# Reshaping a minibinder for a phage integrase SAM-like domain protein

The binder covers two adjoining surfaces of a bacterial phage integrase SAM-like domain-containing protein: a helix rich in lysine and arginine, and an exposed strand with hydrophobic side chains around it.

Target sequence: MENFLFEEFSRRYKITGASSSVKQIYRLINHFLEFVTHKYPYVKKIEMINQDHRNAFYRYLKKKGQQGKISKSYIKDYLYAANKLFKEIGKPELCYDVSKILKSFESIKTIDVTLEEFNNIKTCRRKYGKVIVP

Starting binder, 83 residues: GIKFNVTSKKGKLTAYIYEDPNDEDGLKYGVVLEVNMKNGEEDEYEVYAKTKDELIRELQEYANRVSYKDLVNAVIDFIKMVL

This is the structural model for those sequences.
């Protein structure tokens, strides 16, 4: 069963291009619309999509990317698909600046400690001032 | 960003800490916490803030509401050290 906003979008608008690319774009647009209807259940028409929904999806993607649960490449695809949606419904002002957003997903540094190890680091730092022991 | 994993005898807290000067809403600081306690308790908590002080205050309030305050305090102390 497809999302009711996605059914409305698919009926009223057509995204053109190579068949495999178009299928992926529609799938990603459906994911965006599912997100909107889940979080904002009062959104009943495509025209109700606004800055709040756009910003919430932006925040959601950033969280998932930071958690490593979604790749930078897939975030890019989501943002481009949403931009196609925004342009098709006549709201290009909602479009994401994809390259600017992707800059925030540079490398992730991982640090693993036990609570005891971390407390030792703090104790060593306090004893020697600003010197940090690795 | 930074993925900070801290483990105690009672469980593990993972903190995803980031600074984004280009955030469209000016929320330059973000933390997502994943909680996995050995007793089966799980939680996910997220906070976004315009300033470091606001971020820390929100995390301190969260620490006061949970059974794993010592792990959250380690995250707060780490944030104070690196941001």
């Amino acid at each position: 069963m497809e999302n009711f906003l996605f059914e409305e979008f698919s009926r009223r608008y057509k995204i053109t291009g190579a068949s495999s690319s178009v299928k992926q774009i529609y799938r990603l647009i459906n994911h965006f619309l599912e997100f909107v209807t889940h979080k904002y259940p009062y959104v009943k028409k495509i025209e109700m999509i606004n800055q709040d929904h756009r910003n919430a999806f932006y925040r959601y993607l950033k969280k998932k990317g930071q958690q490593g649960k979604i790749s930078k490449s897939y975030i890019k695809d989501y943002l481009y698909a949403a931009n196609k949606l925004f342009k098709e419904i006549g709201k290009p002002e909602l479009c994401y600046d994809v390259s600017k957003i992707l800059k925030s997903f540079e490398s992730i540094k991982t640090i693993d400690v036990t609570l005891e190890e971390f407390n030792n680091i703090k104790t060593c730092r306090r004893k020697y001032g600003k010197v940090i022991v690795p | 960003g930074i993925k900070f994993n801290v483990t105690s005898k009672k469980g593990k807290l993972t903190a995803y800490i980031y600074e984004d000067p280009n955030d469209e809403d000016g929320l330059k600081y973000g933390v997502v916490l994943e909680v996995n306690m050995k007793n089966g308790e799980e939680d996910e908590y997220e906070v976004y803030a315009k300033t470091k002080d606001e971020l820390i205050r929100e995390l301190q309030e969260y620490a006061n509401r949970v059974s794993y305050k010592d792990l959250v305090n380690a995250v707060i102390d780490f944030i104070k050290m690196v941001l």

All structures and binding outcomes here are computational estimates, and none has been measured. Each design is built on and compared with the current lead, initially the starting binder. Changed residues belong to the binder, and the partners they touch belong to the target.

## M81→L

Q: M81, in the binder's second helix, rests against target F118 and R125. Is binding preserved, improved, or reduced following M81→L?

A: Preserved, by prediction. Leucine reaches the same partners, apparently an adequate hydrophobic substitute. The current lead keeps methionine.

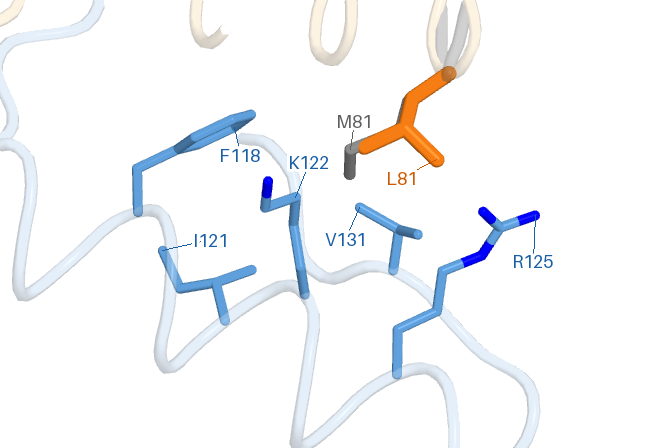
M81→L near target F118 and R125, with the old side chain gray, the new one orange and target residues blue. The close-ups each come from a single predicted structure, whose polar contacts are dashed; only those that persist from model to model count as bonds in the text.

## E46→R

Q: E46, on the fourth strand, forms a salt bridge with target K63. What would you expect E46→R to do to binding strength?

A: Probably weaken it greatly. No reliable bound arrangement emerges, plausibly because arginine puts a positive charge against an already positive helix.

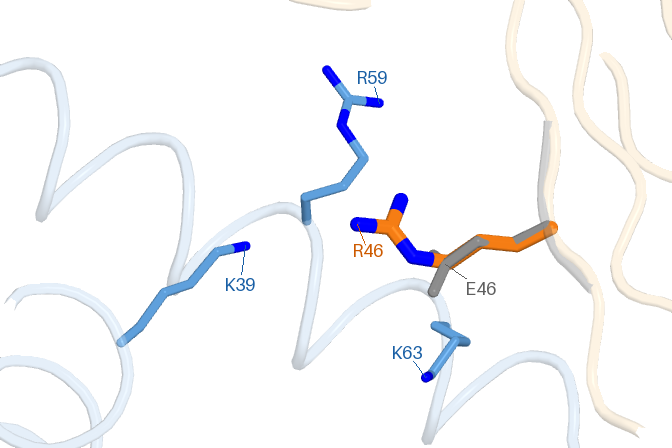
E46→R with target R59 and K63.

## K3→Q/E19→H/Y48→D/D70→E

Q: K3 pairs with the target strand, E19 has no steady partner, Y48 touches R59, and D70 touches L115. Would K3→Q/E19→H/Y48→D/D70→E likely compromise the binder's hold?

A: Yes, a looser hold is predicted. Q3 and E70 keep the old contacts. D48 leaves R59 to bridge to K63, while binder E44 loses its own bridge there. The acids may compete, though no change is tested alone.

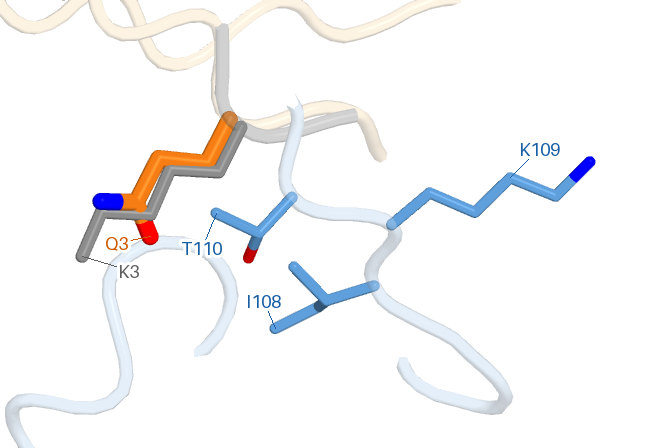
K3→Q beside target K109 and T110.

## N5→Q/E24→V/D25→L/E46→D

Q: N5 pairs with the target strand and hydrogen-bonds to D112. Loop residues E24 and D25 bridge to R54 and R59 respectively, and E46 to K63. Is binding preserved, improved, or reduced following N5→Q/E24→V/D25→L/E46→D?

A: Improved, in the prediction, and this becomes the current lead. Q5 keeps the strand pairing and D46 the salt bridge. V24 meets Y58 and I101, while L25 meets N55 and Y58. Covering the target's Y58 ring may help, but the credit cannot be divided.

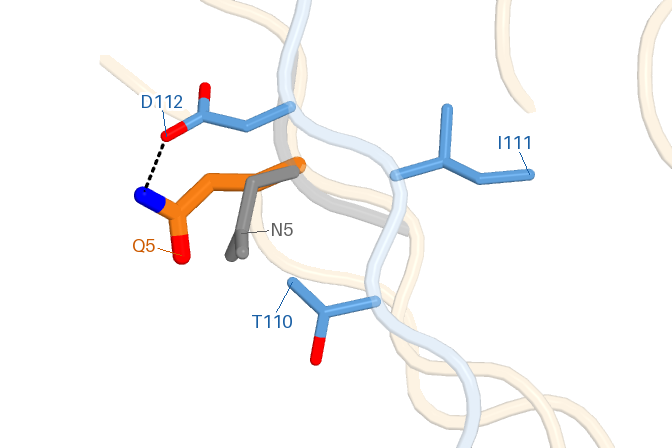
N5→Q beside target I111 and D112.

## K3→N/F4→V/L25→Q/E34→T

Q: K3 touches T110, F4 nestles among I111, V113 and F118, L25 meets N55 and Y58, and E34 bonds to Q67 and K69. What, if anything, should K3→N/F4→V/L25→Q/E34→T do to binding?

A: It is expected to weaken it sharply. N3 retains only backbone pairing, V4 grazes I111, Q25 keeps just N55, and T34 has no steady partner. Lost hydrophobic and polar contacts could both contribute.

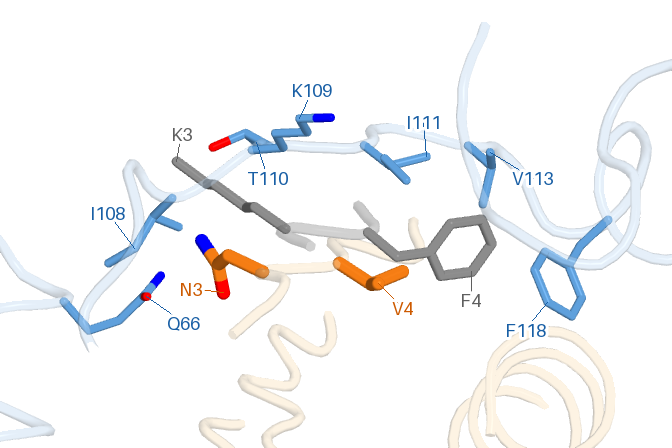
K3→N/F4→V near target T110, I111, V113 and F118.

## K3→R/Q5→D/L27→M/F78→V

Q: K3 and Q5 pair with the target strand, L27 brushes R59, and F78 touches I111 and F118. Would K3→R/Q5→D/L27→M/F78→V likely compromise the hold?

A: Unlikely; the predicted hold stays about the same, and the current lead stands. The binder shifts, with R3 pairing farther along the strand and bridging to D112. M27 settles against R59, while V78 loses I111. Gains may offset losses.

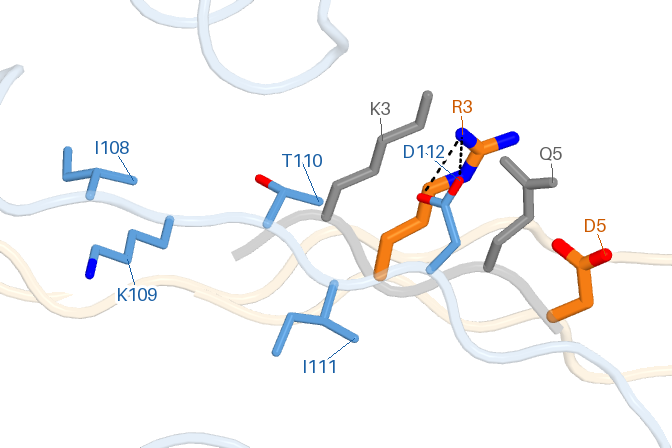
K3→R/Q5→D along target T110, I111 and D112.

## T7→D/V32→N/E44→Q/A74→Q

Q: T7 makes backbone bonds to V113 and L115, V32 and E44 contact K63 and Q67, and A74 touches F118. Is binding preserved, improved, or reduced following T7→D/V32→N/E44→Q/A74→Q?

A: Greatly reduced, as modelled. The binder shifts and D7 loses steady contact. N32 keeps only K63, Q44 scarcely reaches it, and Q74 meets L115. Disturbed strand pairing and the missing salt bridge are plausible causes.

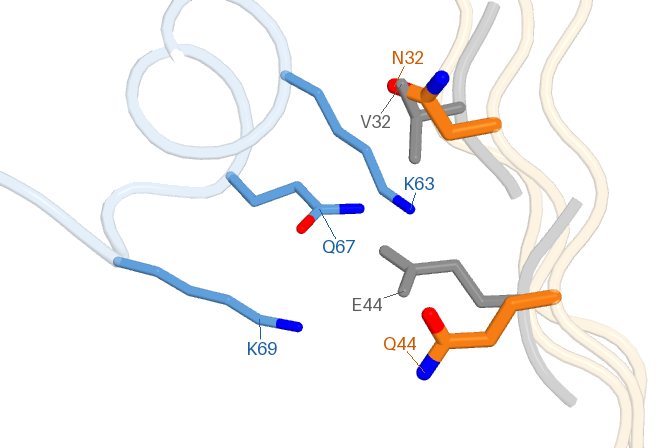
V32→N/E44→Q near target K63, Q67 and K69.

## G1→A/K3→E/Y16→E/E34→N

Q: G1 and K3 pair with the target strand, Y16 lies against Q66 and Q67, and E34 bonds to Q67 and K69. What would you expect of binding after G1→A/K3→E/Y16→E/E34→N?

A: A large predicted loss. The binder cannot be placed with confidence, so contacts cannot show which change is responsible.

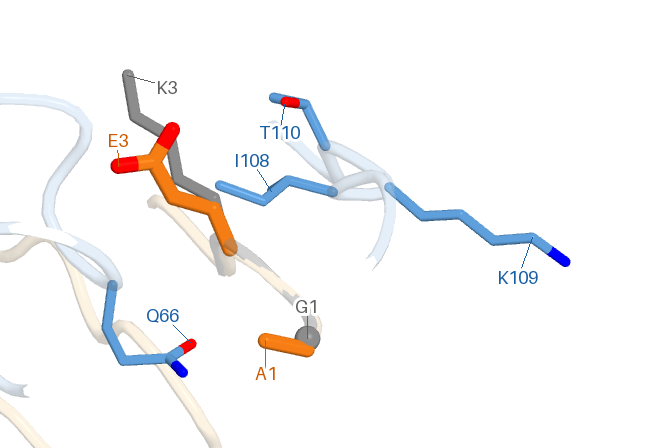
G1→A/K3→E with target I108, K109 and T110.

## V24→P

Q: Loop residue V24 touches target Y58 and I101, and its backbone bonds to Y58. Would V24→P likely compromise the hold?

A: Unlikely; the hold is predicted to tighten, and proline joins the current lead. P24 sits against N55 and Y58. Binder D20 gains a hydrogen bond to Y58, giving up its bonds to K62 and S104. Proline's restricted backbone may steady a useful loop shape.

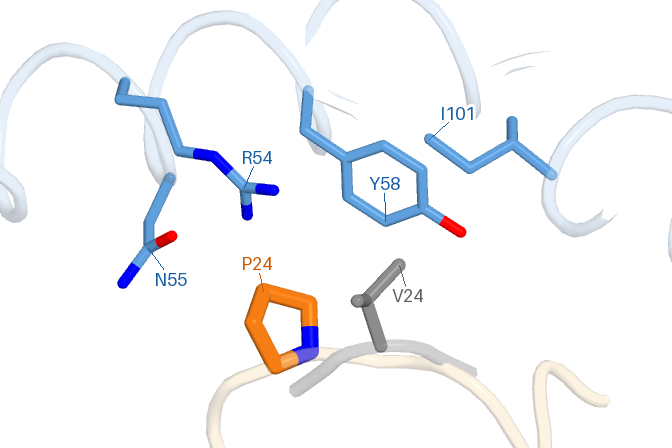
V24→P near target N55, Y58 and I101.

## Y18→W

Q: Y18, on the second strand, lies against target K62 and Q66. Is binding preserved, improved, or reduced following Y18→W?

A: Preserved, computationally. Tryptophan touches the same residues, suggesting that the larger ring adds little. Tyrosine stays.

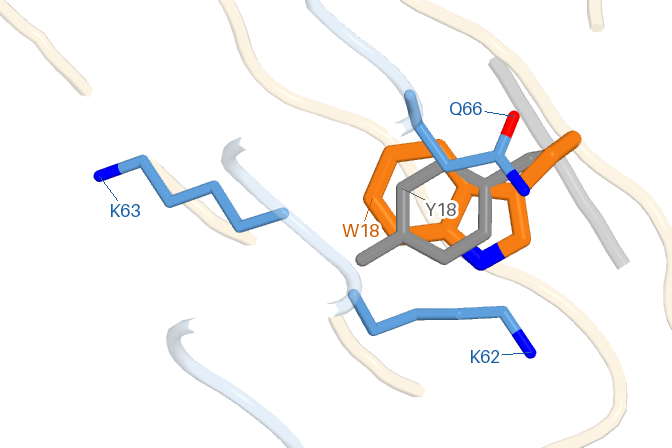
Y18→W beside target K62 and Q66.

## F4→Y/D23→Y/P24→M/E34→H

Q: F4 touches I111, V113 and F118, D23 bridges to R59, P24 meets N55 and Y58, and E34 bonds to Q67 and K69. What might F4→Y/D23→Y/P24→M/E34→H do to binding strength?

A: Weaken it severely, the prediction suggests. No dependable complex is found. Removing acids opposite the positive helix or adding a hydroxyl among hydrophobic groups might be responsible.

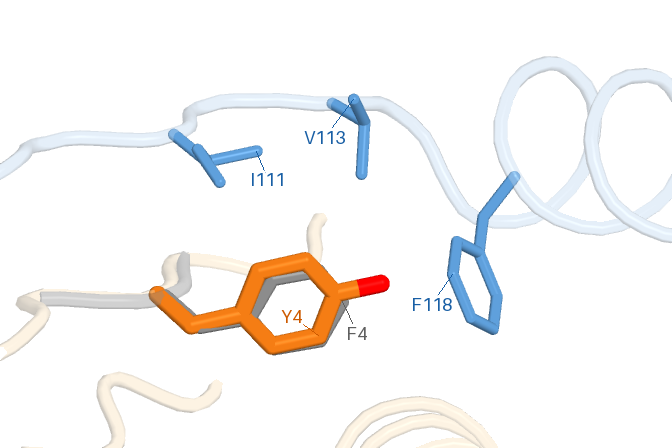
F4→Y with target I111, V113 and F118.

## T7→L/D46→W/D77→M/F78→M

Q: T7 pairs with the target strand, D46 bridges to K63, D77 bridges to K122, and F78 touches I111 and F118. Would T7→L/D46→W/D77→M/F78→M likely compromise the hold?

A: Yes, the modelled hold is far weaker. L7 and M78 retain the old contacts. W46 still touches K63 and M77 touches F118, but neither can form a salt bridge, which may explain the decline.

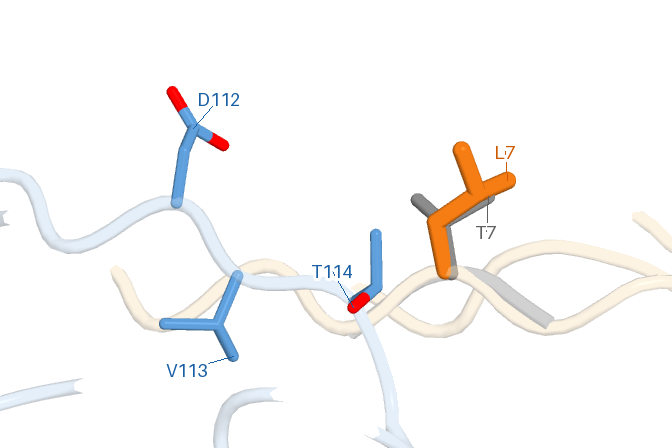
T7→L beside target V113 and T114.

## Y48→F

Q: Y48, on the fourth strand, leans on target R59. Is binding preserved, improved, or reduced following Y48→F?

A: Sharply reduced, by prediction, although only a hydroxyl is removed and F48 still touches R59. Binder D23 loses its bridge to R59 and binder D20 leaves Y58, but both gain other bonds. The contacts do not readily explain so large an effect.

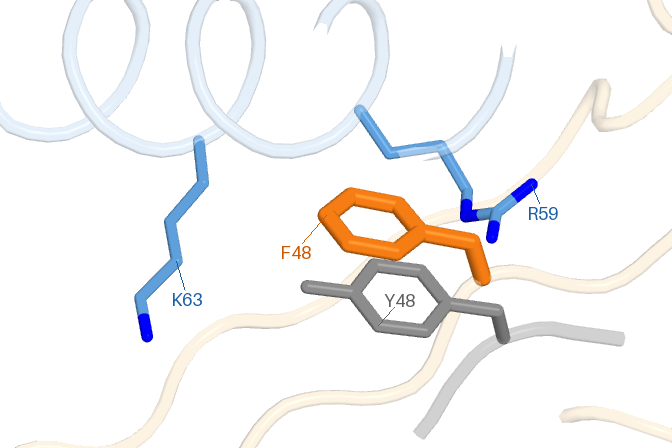
Y48→F near target R59 and K63.

## L25→D

Q: Loop residue L25 now only skims target N55 and R59. What would you expect L25→D to do to binding, if anything?

A: It is expected to strengthen it, and the original aspartate returns to the current lead. D25 hydrogen-bonds to N55 and bridges to R59, which binder L27 now also contacts. An acid seems better suited to this polar, positive spot, even though leucine arrived in a favorable group of changes.

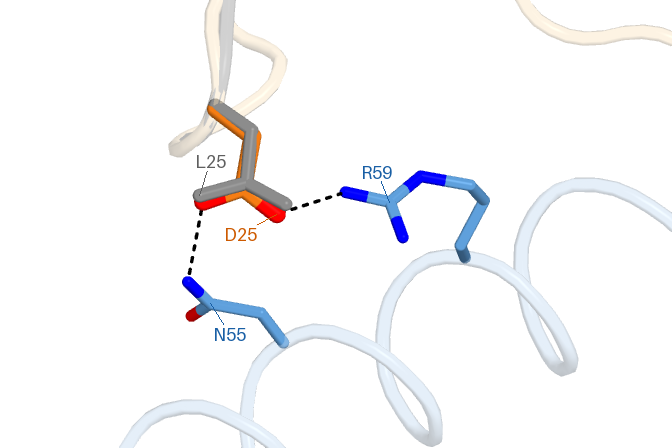
L25→D beside target N55 and R59.

## D20→Q/D23→E/P24→L/M81→I

Q: D20 bonds to Y58, D23 bridges to R59, P24 meets N55 and Y58, and M81 touches F118. Would D20→Q/D23→E/P24→L/M81→I likely compromise the hold?

A: Yes, and the computed loss is large. Q20 touches Y58 without the hydrogen bond, E23 turns to K100, and L24's backbone bonds to N55 as binder D25 lets go of it. I81 trades F118 for R125. Loop rearrangement is one possible cause.

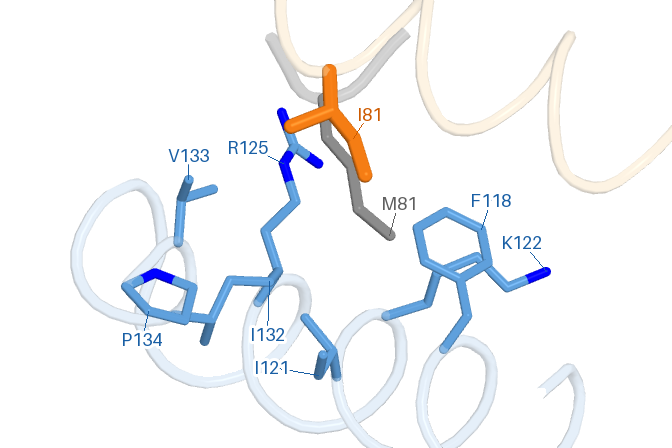
M81→I near target F118 and R125.

## E34→P

Q: E34, on the third strand, hydrogen-bonds to target Q67 and bridges to K69. Is binding preserved, improved, or reduced following E34→P?

A: Reduced, as modelled. P34 hardly reaches Q67. The lost polar bonds probably matter, and proline also tends to fit strands poorly.

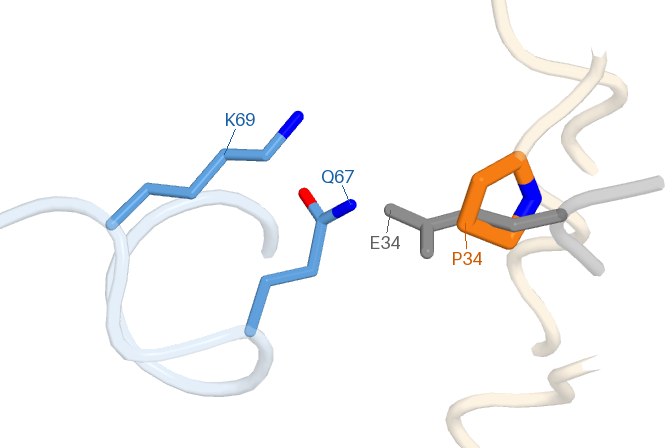
E34→P beside target Q67 and K69.

## D20→L

Q: D20, on the second strand, hydrogen-bonds to target Y58 and touches K62. What should D20→L do to binding strength?

A: Weaken it, according to the prediction. Leucine keeps only K62, while binder P24 slips off Y58. Aspartate may help position the neighboring loop through a bond that leucine's side chain cannot make.

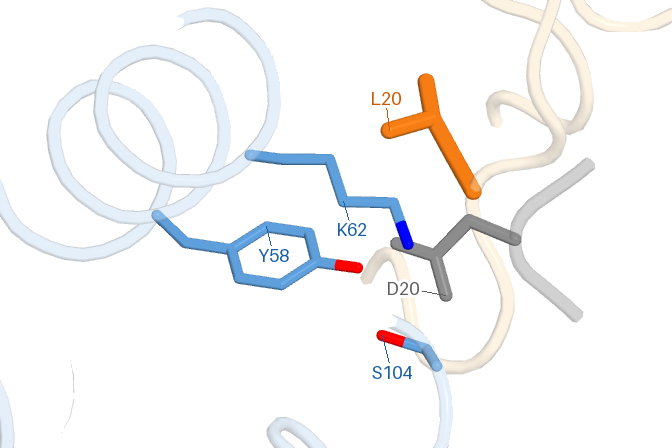
D20→L near target Y58, K62 and S104.

## What the target wants

The best design carries N5→Q/E24→P/E46→D and is predicted to bind far better than the starting binder.

Final sequence: GIKFQVTSKKGKLTAYIYEDPNDPDGLKYGVVLEVNMKNGEEDEYDVYAKTKDELIRELQEYANRVSYKDLVNAVIDFIKMVL

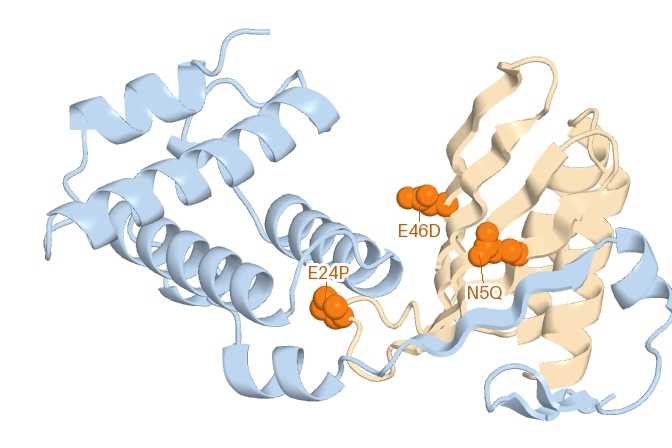
The whole final complex, target pale blue and binder pale orange, with side chains that differ from the start as orange spheres.

The predictions favor a first strand that pairs with the target through the backbone at binder positions 1, 3, 5 and 7. Beside it, hydrophobic F4, V6, A74, F78 and M81 cover target I111, V113, L115 and F118. Leucine serves about equally at position 81.

Opposite the positive helix, they favor binder acids: D23 and D25 for target R59, and E34, E44 and D46 for target K63 and K69. Around target Y58, they favor hydrogen-bonding aspartate at binder position 20 and proline at 24. Binder position 18 accepts tyrosine or tryptophan, whereas 48 does best with tyrosine.

Single changes argue against arginine at 46, phenylalanine at 48, proline at 34 and leucine at 20 or 25. Grouped changes suggest, less certainly, avoiding the replacement of binder F4 or the removal of several interface acids at once.